A phenylalanine near the start of the chain marked our site on the target, a galectin. Around it lay two stretches of strand, one from each end of the sequence, and against them sat a minibinder of 77 residues.

The target sequence: MSKFEVRDLDIHKGQTMKIKGQIAGHAQGFSINLGKSSSDLGLHFNPRLNDSVIVCNSKKGDSWGSEERHNHMSFHKGSDIKFSVQLHGDKFEVKLPDGHEISFPNRHGYDKITYMSVEGDFKVTSFKYD

The starting binder: DKFKEEFKNAVNIAKELLKSQGPNKELEIYVRVKGKDGKEIDIPIYRKGKFAPKEALEQLKKVPSVDITEIIDLIKN

The binder's first helix lay across target Phe4 and ran along to target Tyr129, while its first strand paired with the backbone of target Lys3, Glu5 and Arg7. All structures and outcomes here were computed rather than measured, and real binding may differ. Every mutation was made in the binder.

## Trial 1

We began with isoleucine 13 to valine, serine 20 to isoleucine and glutamate 58 to lysine. Ile13 had rested on target Phe4, Val124 and Thr125, Ser20 had hydrogen-bonded to the backbone of target Tyr129, and Glu58 had no lasting contact. With these mutations, the complex was predicted to be far more stable, and this became the running best.

Val13 met target Phe4 and Ser126, and Ile20 lay against target Lys128 and Tyr129. Binder Asn9 reached target Thr125, while binder Leu27 left target Leu9. Extra nonpolar surface at position 20 may have helped, but no mutation was tested alone.

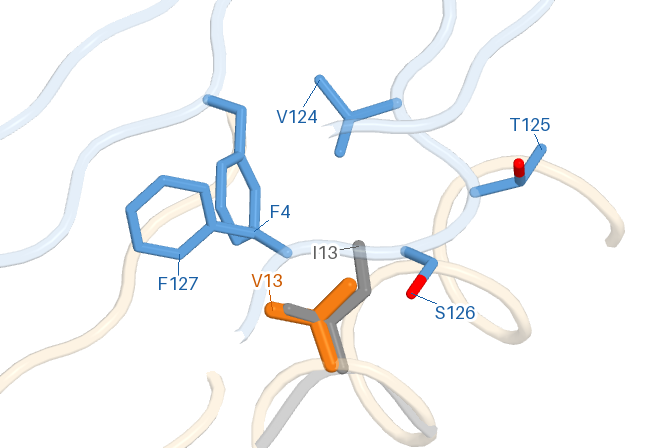
Isoleucine 13 (gray) to valine (orange), with target Phe4 and Val124 through Phe127 in blue. Dashes in these pictures mark polar contacts in a single prediction; some don't hold up in repeat predictions, and the text doesn't count them.

## Trial 2

Next came glutamine 21 to arginine. Gln21 had nestled against target Leu9, Asp10 and Tyr129, hydrogen-bonding to the last two. Given this mutation, predicted binding dropped.

Arginine bonded to the backbone of target Asp8 and touched Asp10, but gave up Leu9 and Tyr129. A positive charge near two acids apparently could not replace glutamine's fit.

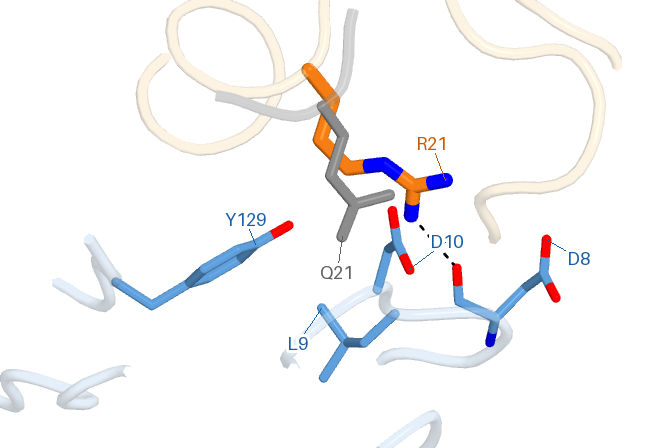
Glutamine 21 to arginine, with target Asp8, Leu9, Asp10 and Tyr129.

## Trial 3

Valine 13 to glutamate changed a residue resting on target Phe4 and Ser126. The mutation greatly weakened modelled binding.

No reliable pose emerged. Burying a carboxylate beside an aromatic ring probably cost too much, since a charge must shed its water to get there.

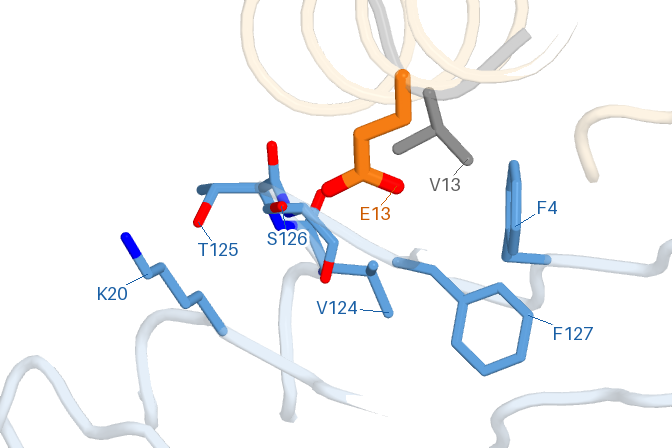
Valine 13 to glutamate, overlaid near target Phe4, Ser126 and Phe127.

## Trial 4

This trial combined glutamate 5 to phenylalanine, asparagine 9 to phenylalanine and glutamate 28 to isoleucine. Glu5 had grazed target Lys123, Asn9 had touched target Thr125, and Glu28 had held target Arg7 by a backbone hydrogen bond and a salt bridge. Carrying all three, the binder was predicted to bind far worse than the running best.

It could not be placed with confidence. Losing the salt bridge and crowding the helix with rings were both plausible causes.

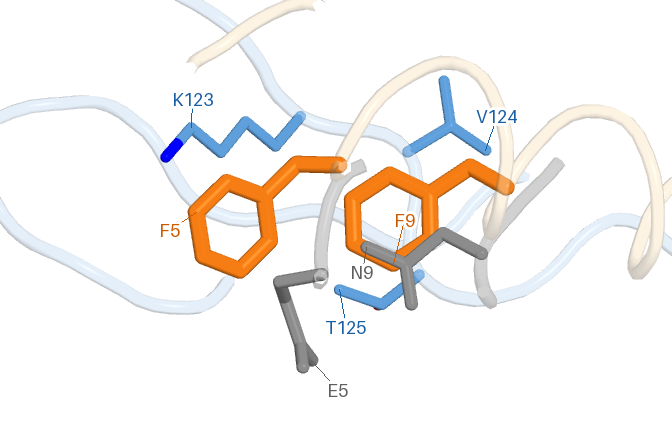
Asparagine 9 and glutamate 5 to phenylalanine, with target Lys123, Val124 and Thr125.

## Trial 5

Then came glutamate 6 to phenylalanine, glutamate 16 to aspartate and leucine 27 to tyrosine. Glu6 had hydrogen-bonded to target Ser2, and Glu16 to target Ser126 and the Phe127 backbone, while Leu27 had skimmed target Val6 through Asp8. With these in place, the complex was expected to be much less stable.

There was no trustworthy structure, so contacts could not assign the blame.

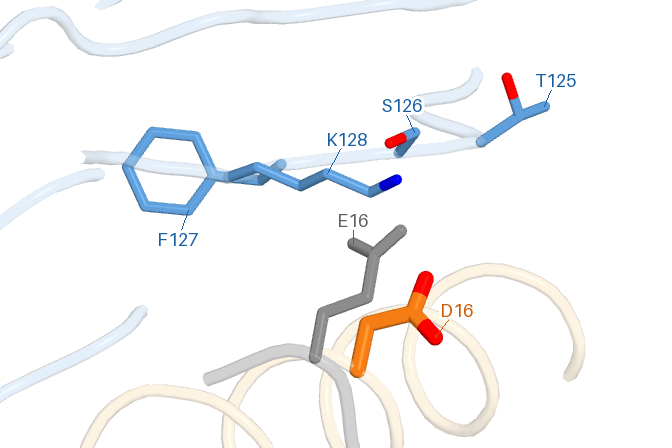
Glutamate 16 to aspartate, with target Thr125 through Lys128.

## Trial 6

Isoleucine 68 to alanine altered the third helix, at a position with no persistent target contact. Given this mutation, computed binding rose, and Ala68 joined the running best.

The alanine made no lasting contact either, so the interface did not explain the gain.

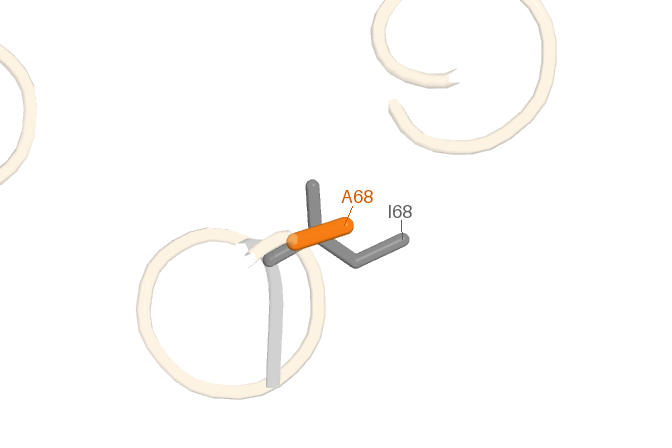
Isoleucine 68 to alanine, with no target residue close enough to draw.

## Trial 7

Here we had glutamate 5 to tryptophan, glutamine 21 to tyrosine and leucine 27 to aspartate. Glu5 had by now formed a salt bridge with target Lys123, Gln21 had linked the target's Asp8–Asp10 loop to Tyr129, and Leu27 had brushed the site's edge. Together, the mutations sharply weakened predicted binding.

The binder sat differently, with Trp5 on target His12, Tyr21 on target Lys123 and Asp27 without a steady partner. Losing glutamine's hydrogen bonds may have released the original arrangement.

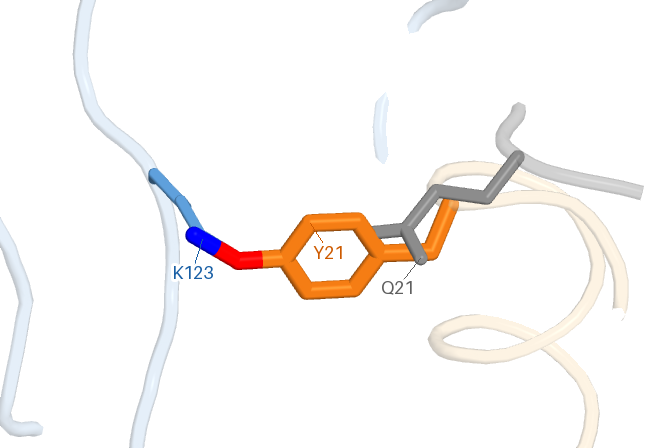
Glutamine 21 to tyrosine, overlaid near target Lys123.

## Trial 8

Glutamine 21 to leucine replaced the amide that had bonded to target Tyr129 and the backbone of Asp8 and Asp10. Carrying it, the binder fell far below the running best in predicted binding.

No dependable pose was found. Leucine is similar in size but its side chain cannot hydrogen-bond, which suggested that the amide itself mattered.

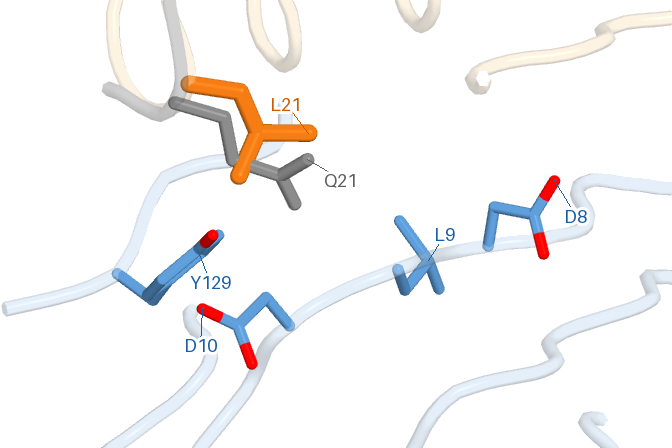
Glutamine 21 to leucine, with target Asp8, Leu9, Asp10 and Tyr129.

## Trial 9

The next set was asparagine 9 to methionine, isoleucine 20 to valine and glutamate 28 to aspartate. Asn9 had touched target Thr125, Ile20 had covered target Lys128 and Tyr129, and Glu28 had paired with target Arg7. With these mutations, the modelled complex was far less stable.

Met9 moved to target Lys123, and Val20 kept the same partners. Asp28 retained the backbone bond but lost the salt bridge and sat near target Asp8. The shorter acid may have traded attraction for repulsion, though its share was not isolated.

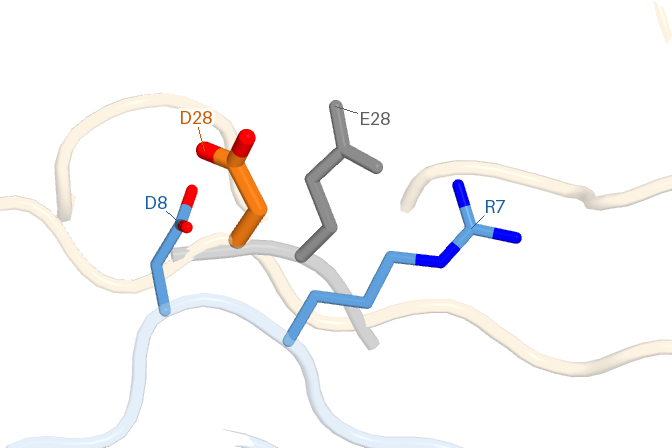
Glutamate 28 to aspartate, with target Arg7 and Asp8.

## Trial 10

Isoleucine 29 to valine trimmed a strand residue lying against target Phe4 and Val6. Predicted binding rose with this mutation, and it was carried forward.

Valine kept both contacts, so the reason was not evident. One carbon fewer may have let the paired strands settle more comfortably.

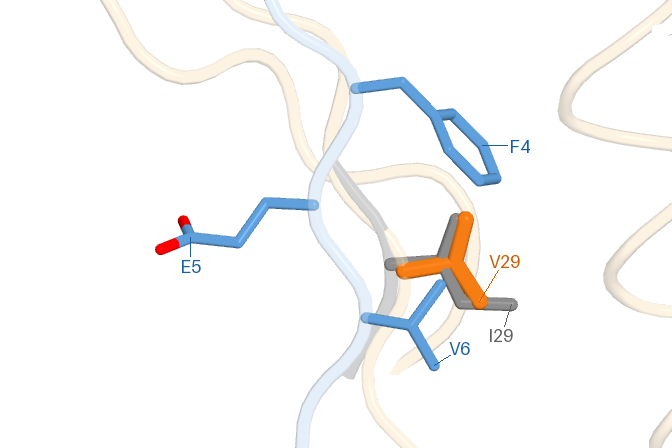
Isoleucine 29 to valine, with target Phe4, Glu5 and Val6.

## Trial 11

Three neighbours changed: leucine 27 to tyrosine, glutamate 28 to glycine and valine 29 to tyrosine. Leu27 had grazed target Val6 through Asp8, Glu28 had held target Arg7, and Val29 had met target Phe4 and Val6. The mutations severely weakened computed binding.

The pose was uncertain. Flexible glycine could have loosened the strand while removing the salt bridge, and Tyr29 may have been too bulky.

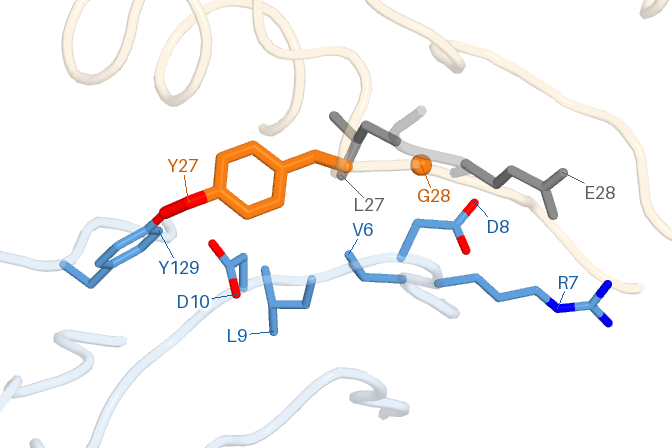
Glutamate 28 to glycine and leucine 27 to tyrosine, with target Val6 through Asp10 and Tyr129.

## Trial 12

We then saw glutamate 6 to leucine, glutamate 26 to asparagine and tyrosine 30 to valine. Glu6 had bonded to target Ser2, Glu26 had touched target Asp8, and Tyr30 had leaned on target Arg7. Carrying these, the binder was predicted to bind less well than the running best.

Leu6 only brushed target Ser2, and Asn26 stayed on target Asp8. Val30 preserved the backbone bond to target Glu5 but no longer reached Arg7. Either lost interaction could have mattered.

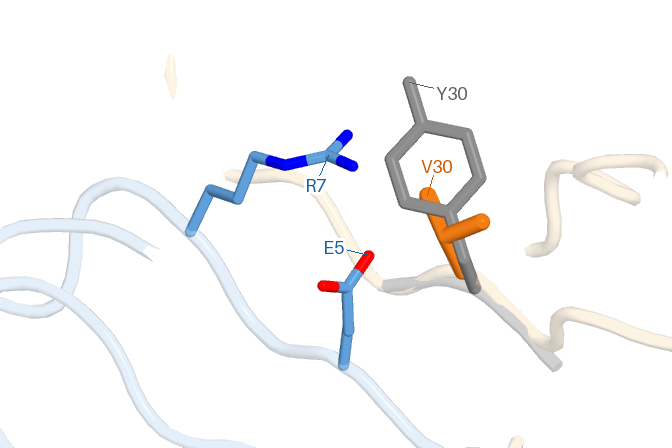
Tyrosine 30 to valine, with target Glu5 and Arg7.

## Trial 13

Glutamate 16 to aspartate now came alone, shortening the side chain that had bonded to target Ser126 and Phe127. With it, the complex was expected to be about as stable as before, and the running best kept Glu16.

Asp16 lost both bonds and lay against target Lys128. Perhaps those bonds were worth little, or the nearby positive charge compensated.

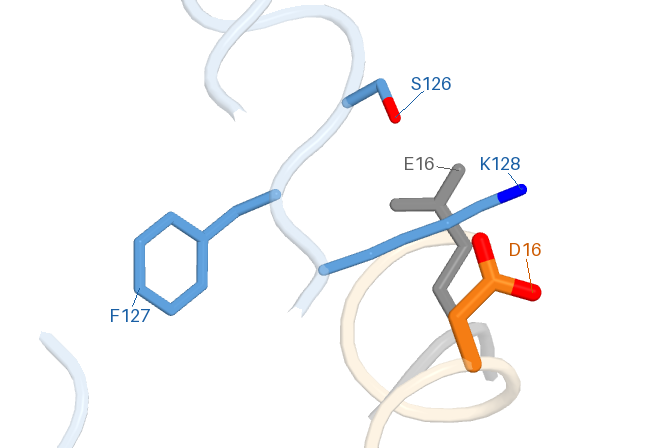
Glutamate 16 to aspartate, with target Ser126, Phe127 and Lys128.

## Trial 14

This trial joined glutamate 16 to isoleucine, glutamate 28 to valine and valine 31 to threonine. Glu16 had engaged target Ser126 and Phe127, Glu28 had held target Arg7, and Val31 had skimmed target Lys3 and Phe4. Given these mutations, modelled binding dropped steeply.

No convincing pose remained. Every set that replaced Glu28 had fared badly, which cast suspicion on the lost salt bridge without proving it responsible.

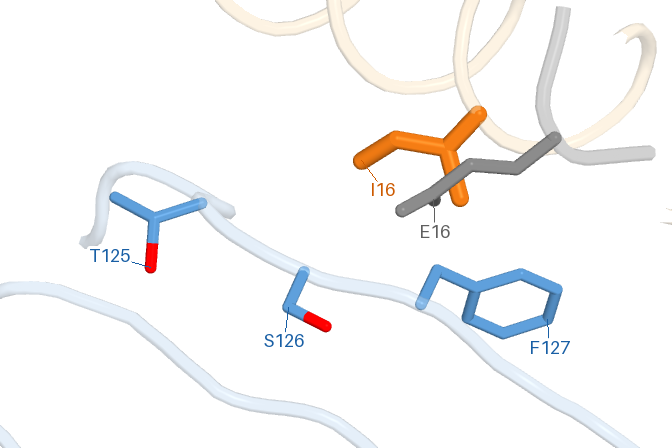
Glutamate 16 to isoleucine, with target Thr125, Ser126 and Phe127.

## Trial 15

Leucine 17 to tyrosine changed a helix residue seated among target Val6, Leu9, Phe127 and Tyr129. The mutation greatly weakened predicted binding.

The binder had no reliable placement. This hydrophobic hollow probably lacked room for a ring and its polar hydroxyl.

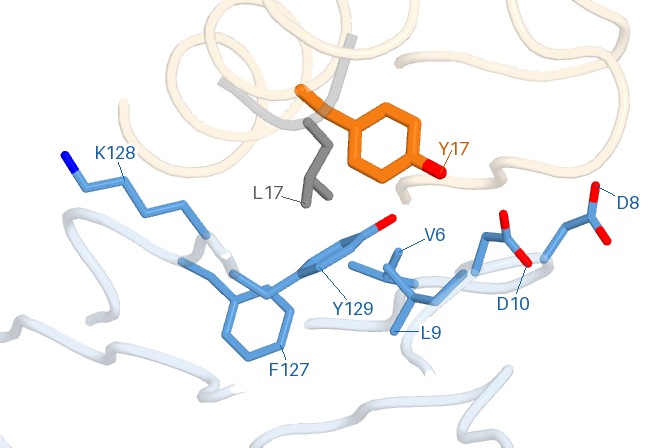
Leucine 17 to tyrosine, overlaid near target Val6, Leu9, Phe127 and Tyr129.

## Trial 16

Asparagine 9 to methionine was tried by itself, where Asn9 had been touching target Val124 and Thr125. Carrying it, the binder was heavily impaired in computed binding relative to the running best.

The pose was unresolved. Both larger, nonpolar replacements tried here had accompanied large losses, so a compact polar residue seemed preferred.

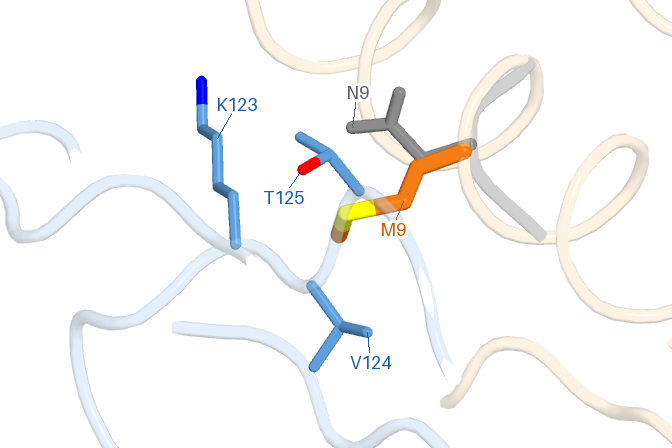
Asparagine 9 to methionine, overlaid near target Lys123, Val124 and Thr125.

## Trial 17

Glutamate 6 to threonine replaced the hydrogen-bond partner of target Ser2. With this mutation, the complex was predicted to be much less stable.

No clear pose emerged. Threonine is shorter, uncharged and less suited to a helix, and any of these might have contributed.

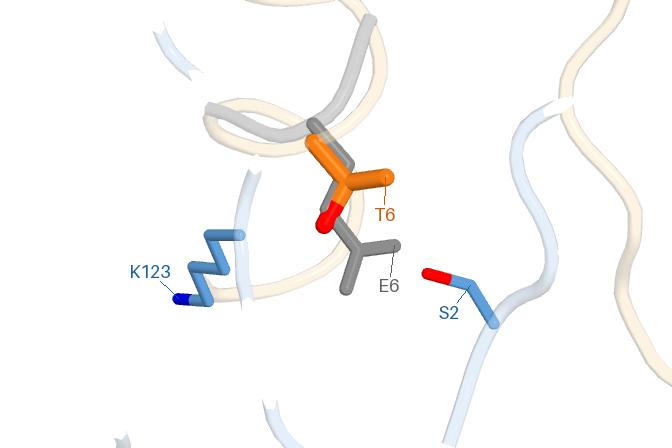
Glutamate 6 to threonine, overlaid near target Ser2 and Lys123.

## Trial 18

Glutamate 6 to serine changed that same contact with target Ser2. Given serine, expected binding fell a long way.

Ser6 bonded to target Gln15 instead, and binder Gln21 lost contacts with target Asp8, Leu9 and Asp10. Such distant changes suggested that glutamate's reach or charge had helped position the whole helix.

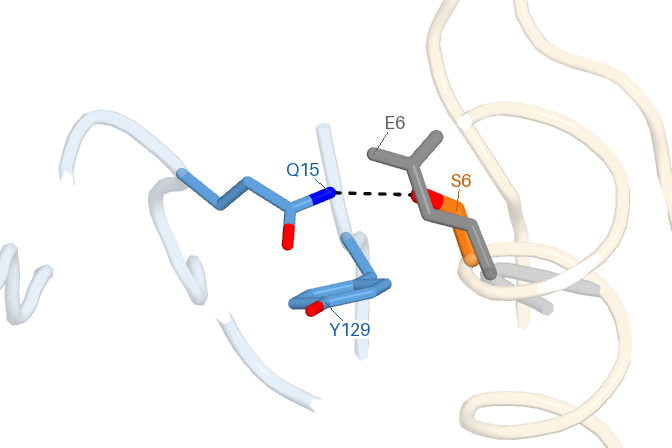
Glutamate 6 to serine, overlaid near target Gln15 and Tyr129.

## Trial 19

Here the mutations were glutamate 16 to aspartate, glutamine 21 to leucine and valine 31 to leucine. Glu16 had bonded to target Ser126 and Phe127, Gln21 to target Asp8, Asp10 and Tyr129, and Val31 had grazed target Lys3 and Phe4. The combination greatly weakened modelled binding.

Asp16 met target Lys128 and Leu31 met target Phe4, but Leu21 scarcely reached target Asp10 and Tyr129. The earlier single mutations pointed to the missing glutamine as the likeliest cause.

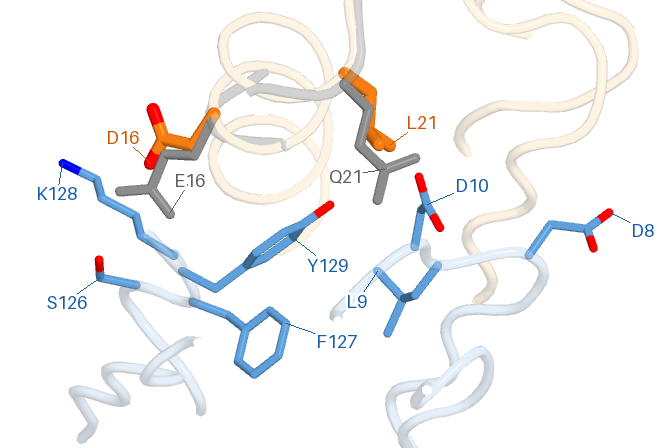
Glutamine 21 to leucine and glutamate 16 to aspartate, with target Asp8 through Asp10 and Ser126 through Tyr129.

## The design and the site

The best design came from trial 10 and was predicted to bind far better than the start. It carried Val13, Ile20, Val29, Lys58 and Ala68.

Its sequence: DKFKEEFKNAVNVAKELLKIQGPNKELEVYVRVKGKDGKEIDIPIYRKGKFAPKEALKQLKKVPSVDATEIIDLIKN

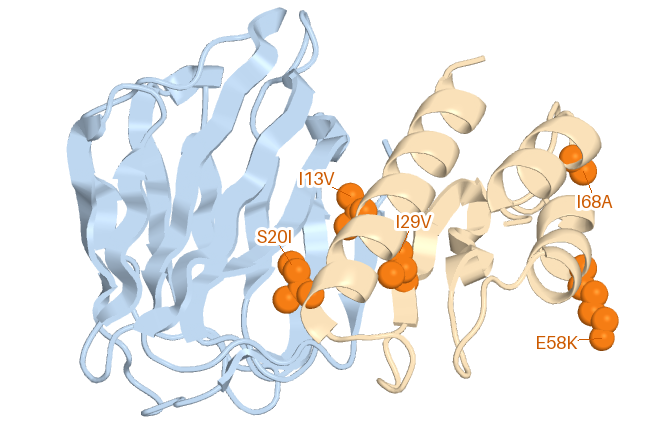
The final complex, with the target pale blue, the binder pale orange and side chains that differ from the start as orange spheres.

So what did this target want? The predictions favored a centre of modest aliphatic side chains: binder Val13 and Val29 on target Phe4, binder Leu17 in the hollow beside target Val6 and Phe127, and binder Ile20 over target Lys128 and Tyr129.

Around that centre, they favored particular polar residues: glutamine at 21 for the target's loop and Tyr129, glutamate at 6 for target Ser2, and asparagine at 9 beside target Thr125. Position 16 accepted either acid. The binder's strand paired with the target backbone, with Glu28 and Tyr30 holding target Arg7, although those two were only ever changed alongside others.

The predictions argued against a charge at 13, bulk at 9, 17 and probably 29, a short hydroxyl side chain at 6, and giving up the amide at 21.